The target is thiopurine S-methyltransferase from Legionella pneumophila, and the binder is a minibinder of 93 residues.

Target sequence: MNKGQYFWNELWCEGRISFHKEEVNPDLIAYVSSLNTPAKGRILVPLCGKSVDMLWLVRQGYHVVGIELVEKAILQFVQEHQITVRENTIGQAKQYFTDNLNLWVTDIFALNSALIEPVDAIYDRAALVALPKKLRPAYVDICLKWLKPGGSILLKTLQYNQEKVQGPPYSVSSEEIALSYQQCAKIELLKSQKRIQEPNDHLFNLGISEVNDYVWCIRKG

Starting binder: GAYKLQLGDIKFWLPLPRENGKLKVKIFIEWELDGEMKFEMMELTEEKFKELRELLEEIFEKLGYSKEDLEEVLEVIREIYEELMEEIKEEEQ

Co-folded model of the target and the binder:
């Protein structure tokens, strides 16, 4: 268990999941069609946690593949939503699955052909921005490796002044997106929205008064 | 690594990535209009300079830049493009 894995596991064990959301993300609803995912296509959700977005995607008819390092998060997810899962183990990776939902307890950097098949699209929310900058290039490479030719990524990022703040979520600039995905056929900014931080927001207490939220669609080509 | 160029609030990046094994010149353009970030990406080839000019004309007009500013930026972009094309030729030897 590496240091990043240990940190997230401790937060889940303590019930301190401030970034967990109980509602489907409105940007997913608004922009899932931009992915042009085939009917019944496969969508990868990296670092999925307990995201209810996965259930919404299943209801839209997609096959969802979730990757989460912390087993407790997956167990809480299936219990809370009363999902009857089957189980499997391949090497050190545990799998909890239904006909249309496939949850792997594993490190996303350890993905291999024994675990997953290439996917038609990726929904990247709270994953790229959860990683320290030094890990993002390798993460992008892994995501693009498992994305089929012609597949797309729906990516949510945010940008703020990171001089005083140590993430996650980390600030990821448009320049970093352009350069990180420069090999892809298309990078499209779907939404730019300024969000004013409130006194109860984590970033407000660290001196950040506003954040720019971005939604991207990136096509591999 | 990418060449960078900036005119006021308009930012340009010209990297030389490999797409499907082939080096390509790309241009990324970021600007702000009415408080919202705007972002464009295109592959840059000799044939695409007309398309780039048309895009920049629209951006510059909306932001209040002159036709002289446009010509100067296009000249710098062409110089960078030519340097990048020379790098492609050297790589393919």
């Amino acid at each position: 268990m590496n240091k990043g894995q240990y940190f997230w596991n401790e937060l889940w064990c303590e019930g301190r999941i401030s970034f967990h959301k109980e509602e489907v993300n409105p940007d997913l609803i608004a922009y899932v069609s931009s992915l042009n995912t085939p009917a019944k296509g496969r969508i990868l959700v990296p670092l999925c946690g307990k995201s209810v977005d996965m259930l919404w995607l299943v209801r839209q008819g997609y096959h969802v593949v979730g990757i989460e390092l912390v087993e407790k998060a997956i167990l809480q997810f299936v219990q809370e939503h009363q999902i009857t899962v089957r189980e499997n183990t391949i090497g050190q990776a545990k799998q909890y699955f239904t006909d249309n939902l496939n949850l792997w307890v594993t490190d996303i950097f350890a993905l291999n052909s024994a675990l997953i098949e290439p996917v038609d699209a990726i929904y990247d929310r709270a994953a790229l921005v959860a990683l320290p900058k030094k890990l993002r290039p390798a993460y992008v490479d892994i995501c693009l490796k498992w994305l089929k030719p012609g597949g797309s990524i729906l990516l949510k990022t945010l940008q703020y002044n990171q001089e005083k703040v140590q993430g996650p979520p980390y600030s990821v600039s448009s320049e970093e997106i352009a350069l990180s995905y420069q090999q892809c056929a298309k990078i499209e900014l779907l939404k730019s929205q300024k969000r004013i931080q409130e006194p109860n927001d984590h970033l407000f207490n660290l001196g950040i008064s506003e954040v720019n939220d971005y939604v991207w669609c990136i096509r591999k080509g | 690594g990418a060449y960078k160029l900036q005119l006021g609030d308009i930012k340009f990046w010209l990297p030389l990535p490999r797409e499907n094994g082939k080096l390509k010149v790309k241009i990324f353009i970021e600007w702000e209009l009415d408080g919202e970030m705007k972002f464009e990406m295109m592959e840059l080839t000799e044939e695409k300079f007309k398309e780039l000019r048309e895009l920049l004309e629209e951006i510059f007009e909306k932001l209040g830049y002159s036709k002289e500013d446009l010509e100067e930026v296009l000249e710098v972009i062409r110089e960078i493009y030519e340097e990048l094309m020379e790098e492609i030729k050297e790589e393919e030897q």

The site on the target runs from a helical stretch (S174, E175, A178, L179) through a loop (Q182 to C184) onto strands that include A185 to I187, L189, S192, K194, N212, Y214 and W216. All structures and binding changes here are computed by a model, not measured. Each design is compared with its parent, the best binder up to that point, and substitutions are always in the binder.

What happens with K26->I and E36->Y together? K26 hydrogen bonds to the target backbone at Q182 and C184, while E36 only grazes target S192. The pair is predicted to be severely damaging, and the model cannot place the binder reliably. Isoleucine cannot make lysine's side-chain hydrogen bonds, a plausible cause, though the tyrosine may share the blame.

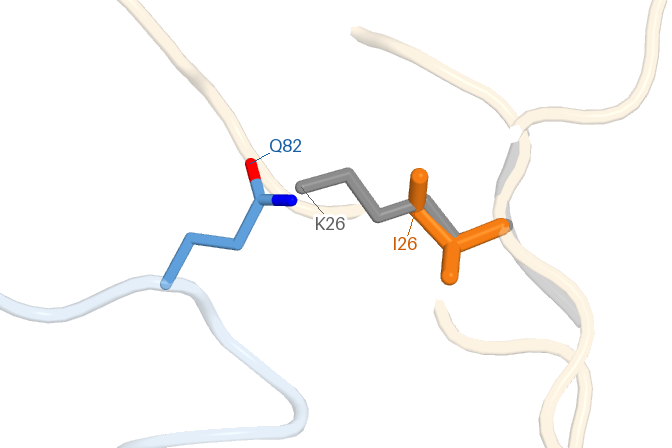
K26->I near target Q82, with the parent laid onto the new pose, the old side chain in gray, the new in orange and the target in blue. Dashes in these pictures mark polar contacts in a single prediction; the description keeps to bonds found in a majority of the models.

How does P17->Y fare? P17 sits in a binder loop against target Q182. This design is expected to be a far weaker binder. The tyrosine hardly reaches Q182, and binder P15, E19 and F28 lose contacts with target Q182 or Q183, suggesting that proline shapes the loop to fit there.

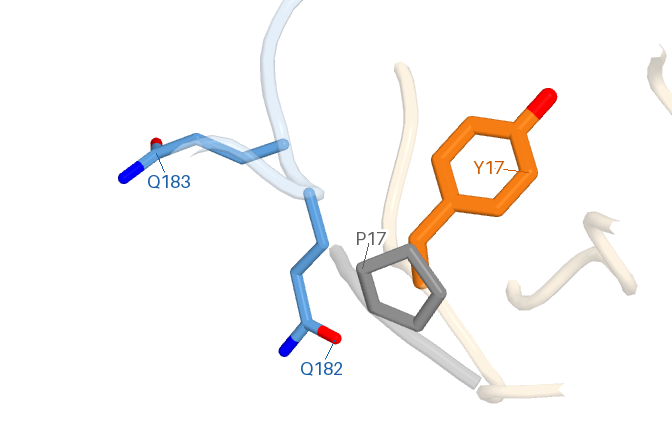
P17->Y with target Q182 and Q183.

What about L14->I with K67->E? Neither L14, in the second strand, nor K67, in the second helix, keeps contact with the target. The design is predicted to impair binding. The new residues make no contact either, yet binder P15, P17 and E19 lose contacts with target Q182 or Q183, so the effect is probably indirect.

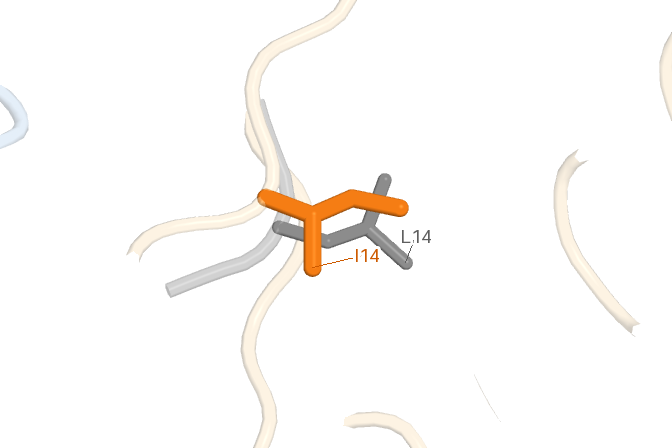
L14->I, with no target residue close enough to draw.

What comes of pairing W13->L with E30->D? W13 rests against target E175, and E30 hydrogen bonds to target S174. The pair is predicted to be tolerated, without a gain, so the parent stays. L13 touches target E175 and L179, D30 keeps the hydrogen bond, and the binder loop rearranges its contacts around target Q182. Smaller side chains seem sufficient along this helix.

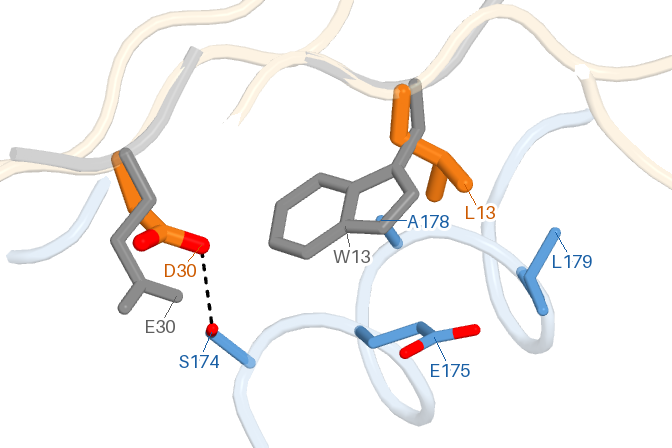
W13->L and E30->D with target S174, E175, A178 and L179.

Does I80->Y matter? I80 lies in the binder's second helix, with no lasting target contact. Predicted binding is about unchanged, and the substitution is not kept. The tyrosine also stays off the target, which probably explains the result.

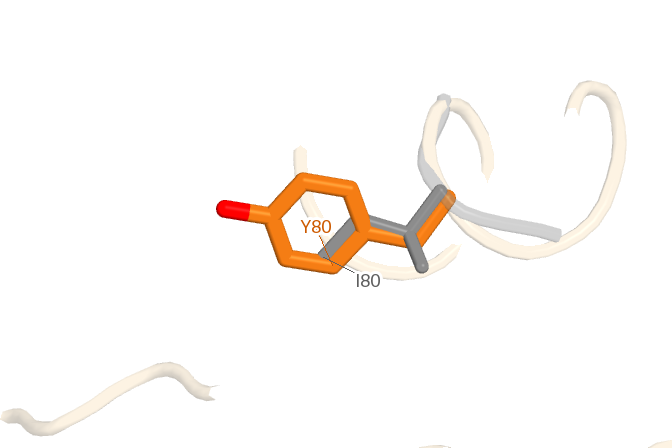
I80->Y, with no target residue in range.

What does P17->L do? It replaces the loop proline that leans on target Q182. By the model, this design is far less likely to bind, and no dependable pose emerges. With both an aromatic and an aliphatic replacement faring badly, proline's constraint on the backbone looks more important than hydrophobic bulk.

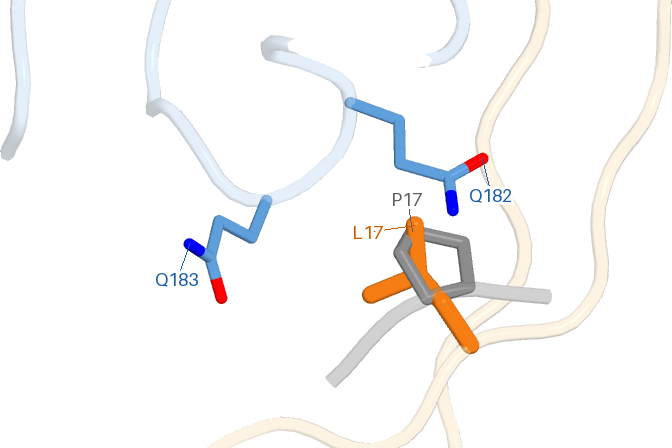
P17->L with target Q182 and Q183.

How do M41->Q and K62->E perform together? M41 lies along target A185, K186 and I187, while K62 is off the interface. The design is predicted to bind more weakly. Q41 gains hydrogen bonds to the target backbone at A185 and I187, but binder E19 and F39 lose touch with target Q183 and S174, respectively. The new bonds may not repay the cost of taking an amide out of water, although K62->E could also contribute.

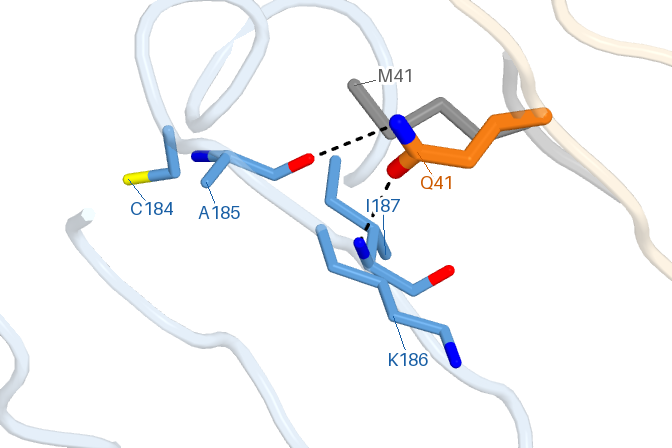
M41->Q with target C184, A185, K186 and I187.

And M37->Q? M37 nestles against target S174, L189, Y214 and W216 and makes a backbone hydrogen bond with target S192. The substitution is predicted to be tolerated, leaving the parent in place. Q37 retains only the backbone bond and the Y214 contact, so these may be the parts that matter most.

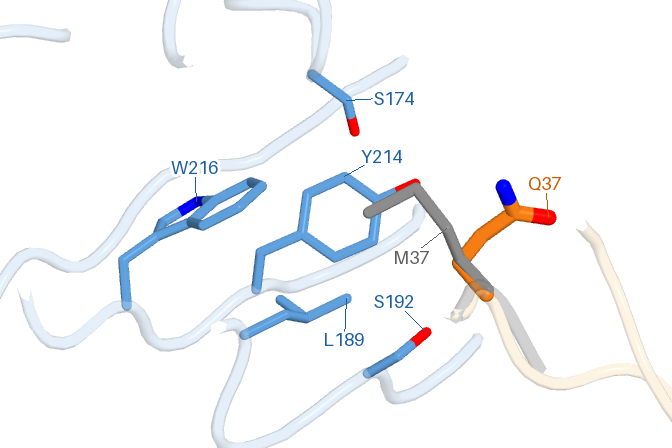
M37->Q with target S174, L189, S192, Y214 and W216.

What follows from E32->W? E32, in the third strand, has no stable partner on the target. The substitution is predicted to improve binding, and this design becomes the parent. W32 lies against target N212, where its broad ring probably extends the interface.

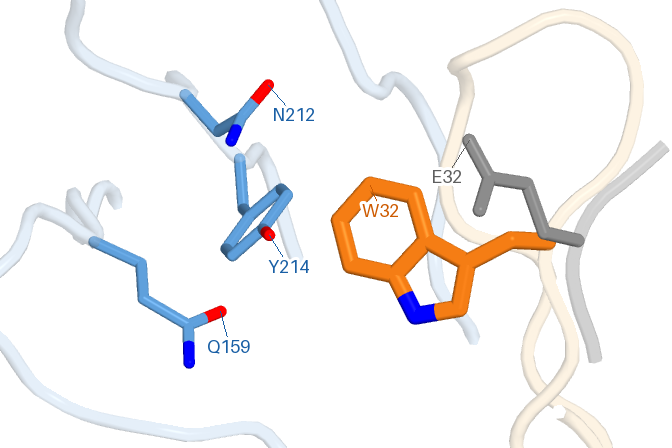
E32->W with target Q159, N212 and Y214.

How does the new parent respond to M37->N? The methionine touches target S174, L189, Y214 and W216. The design is expected to be a weaker binder. N37 hydrogen bonds to S174 and keeps L189, Y214 and the backbone bond to target S192, but loses W216. Glutamine also loses W216, without penalty, so the contacts do not explain the difference. Asparagine's shorter reach may put its amide in a less suitable spot.

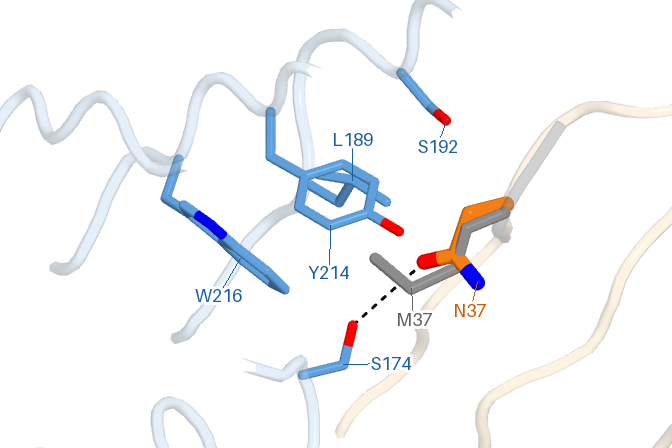
M37->N with target S174, L189, S192, Y214 and W216.

What is the effect of P15->T with L84->F? P15 touches target L179 and Q182, while L84, in the second helix, is off the interface. The pair is predicted to be slightly advantageous and is carried forward. T15 trades the L179 contact for a hydrogen bond to Q182, F84 makes no target contact, and binder F28 slips off target I187. A hydroxyl suits glutamine's amide, but either substitution could account for the gain.

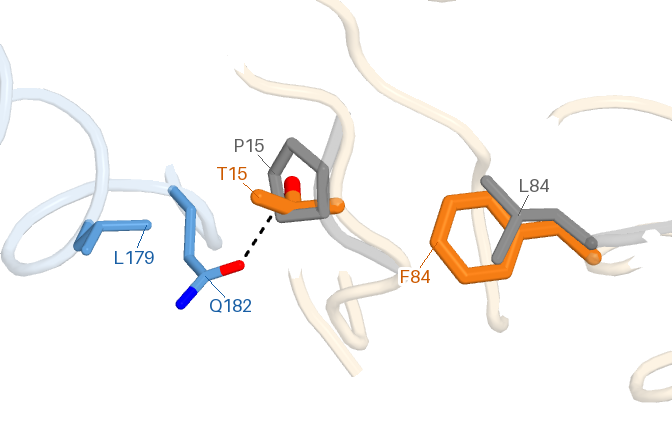
P15->T and L84->F, with target L179 and Q182.

What if T15->P restores the proline alone? T15 touches and hydrogen bonds to target Q182. Predicted binding stays about level, so the parent keeps T15. The proline regains target L179 as binder W32 loses target N212, among other shifts. The threonine's hydrogen bond therefore seems dispensable.

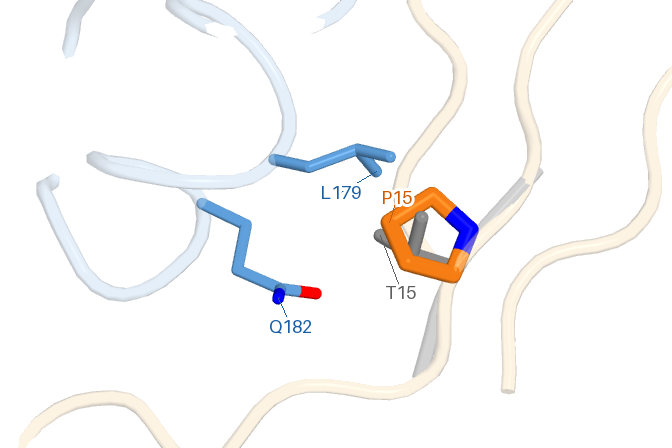
T15->P with target L179 and Q182.

How does W13->L fare alongside Y81->F? In this parent W13 touches and hydrogen bonds to target E175, while Y81 has no regular target contact. The design is predicted to bind slightly more tightly and becomes the parent. L13 settles against target L179, a sensible hydrophobic match, and F81 stays off the target. Since W13->L brings no gain when paired with E30->D, the credit cannot go to leucine alone.

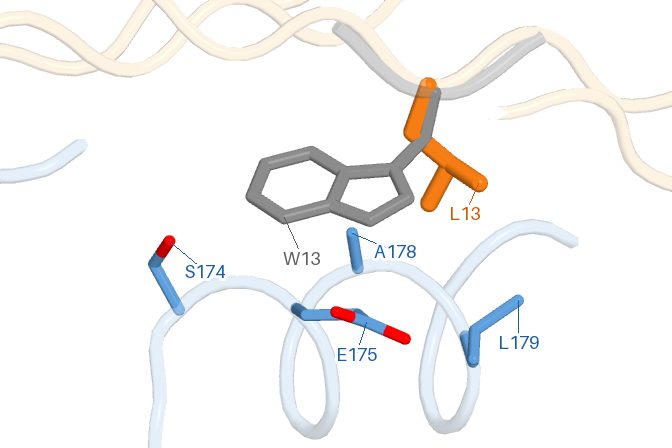
W13->L with target S174, E175, A178 and L179.

What do A2->P and F84->L change? Neither old residue holds a contact with the target. The pair is predicted to be neutral and is not kept. P2 reaches target L179, apparently to little effect, and L84 remains outside the interface.

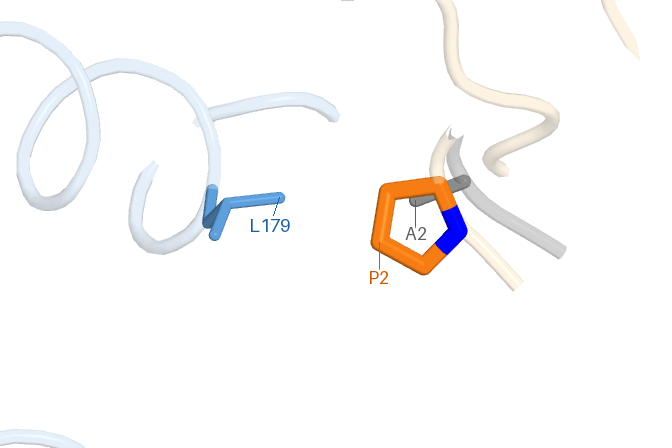
A2->P with target L179.

Does Q93->E make a difference? Q93 ends the binder chain and does not engage the target. The model expects much the same binding, and the parent stands. The added negative charge finds no target partner, the likely reason.

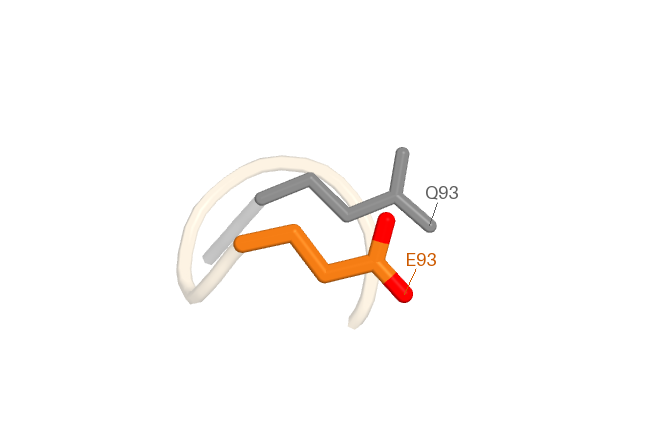
Q93->E, with no target residue near enough to show.

What happens when E19->I accompanies E30->T? E19 lies against target Q183 and A185, and E30 hydrogen bonds to target S174. The design is predicted to bind slightly more weakly. T30 preserves that bond, but I19 touches only Q183, and binder W32 loses target N212. The reduced packing may be responsible, though it cannot be assigned to either substitution.

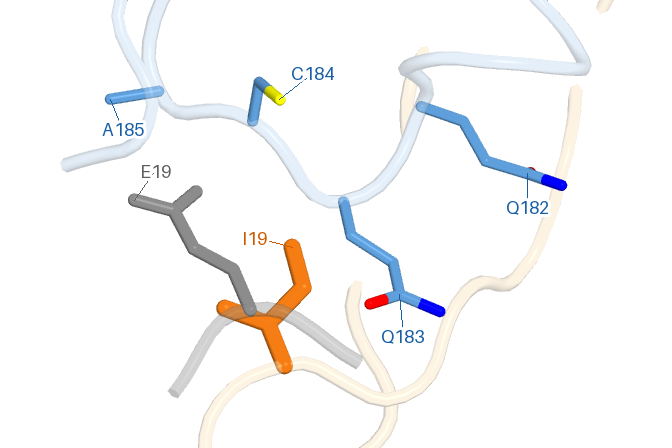
E19->I with target Q182, Q183, C184 and A185.

How about E30->D with F84->L? E30 bonds to target S174, and F84 is off the interface. The pair is predicted to be tolerated, with no gain to carry forward. D30 keeps the hydrogen bond and L84 makes no target contact, suggesting that either acid serves and that F84 matters little by itself.

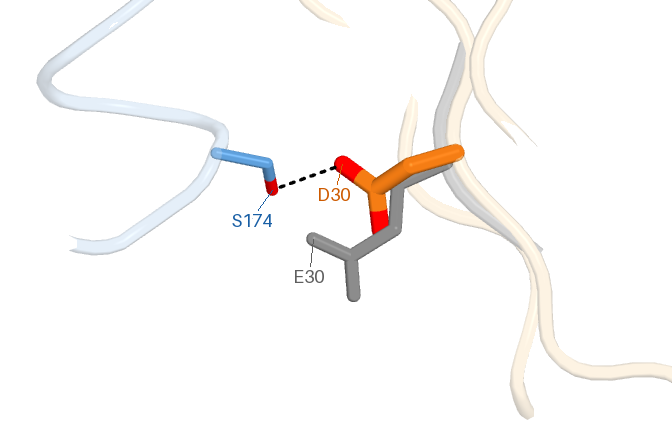
E30->D with target S174.

What results from F28->L and W32->Y? F28 covers target A178 and Q182, and W32 meets target N212. The pair is predicted to impair binding greatly. L28 reaches only A178, and Y32 has no lasting contact. Binder M37 also loses its backbone bond to target S192, and binder F39 its contact with target S174. The larger rings may help seat the whole sheet, though their separate roles are unresolved.

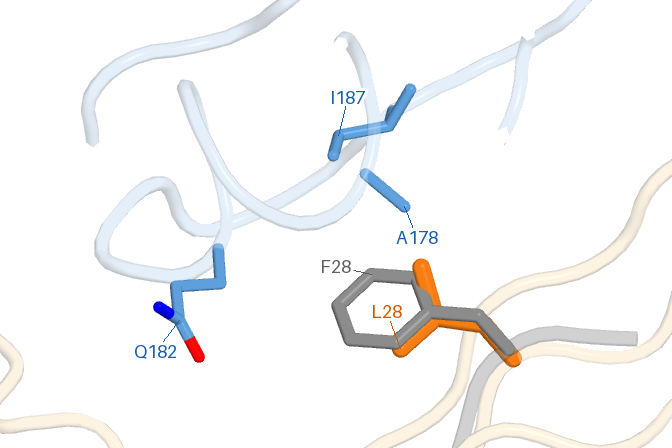
F28->L with target A178, Q182 and I187.

Where does E30->D with W32->E lead? E30 bonds to target S174, while W32 rests on target N212. By the model, the design is slightly less likely to bind, so the parent remains. D30 keeps its bond, and E32 forms a salt bridge with target K194. Because D30 is tolerated in other designs, losing tryptophan is the likelier cause, with the charge pair apparently an incomplete replacement.

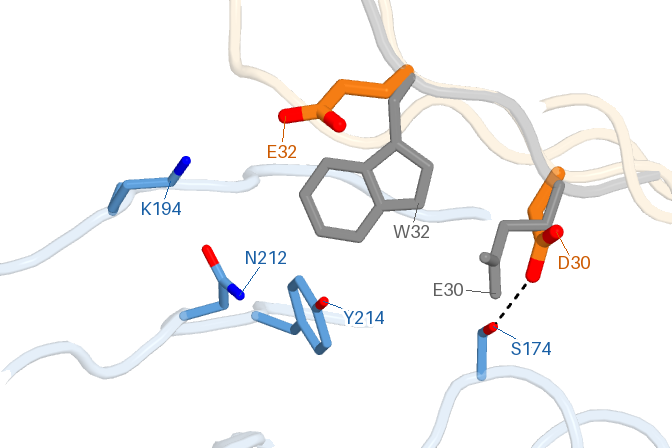
W32->E and E30->D with target S174, K194, N212 and Y214.

The best design overall carries W13->L, P15->T, E32->W, Y81->F and L84->F. Its interface is modelled with confidence, and it is predicted to bind far more tightly than the start.

Final binder: GAYKLQLGDIKFLLTLPRENGKLKVKIFIEWWLDGEMKFEMMELTEEKFKELRELLEEIFEKLGYSKEDLEEVLEVIREIFEEFMEEIKEEEQ

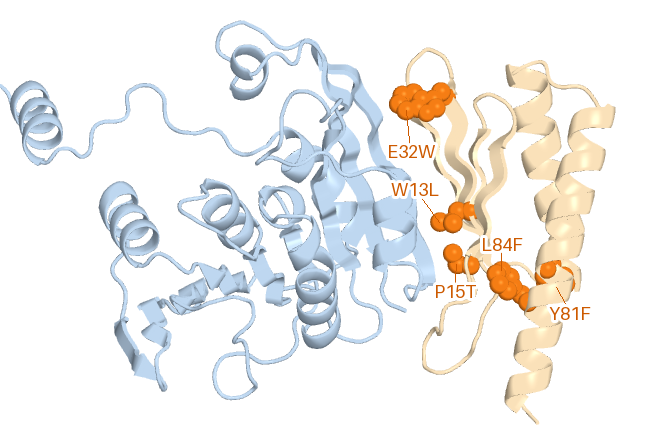
The final complex, with the target in pale blue, the binder in pale orange and side chains that differ from the start as orange spheres.

What does this target want from a binder? The predictions favor a sheet with a hydrophobic face: binder F28 over target A178 and Q182, binder F39 against target A178, I187, L189 and W216, and binder M41 along target K186 and I187. Binder position 37 suits a long side chain, methionine or glutamine, with a backbone bond to target S192. Tryptophan at binder position 32, against target N212, gives the clearest predicted gain.

Around that face, the favored binder keeps P17 beside target Q182, K26 bonded to the target loop's backbone, an acid at position 30 for target S174, and K4 paired with target E175, though binder K4 and F39 are never varied. Binder positions 13 and 15 are more forgiving. The predictions argue against tyrosine or leucine at 17 and asparagine at 37 and, less certainly because the substitutions come in pairs, against replacing K26, making M41 polar or shrinking the rings at 28 and 32.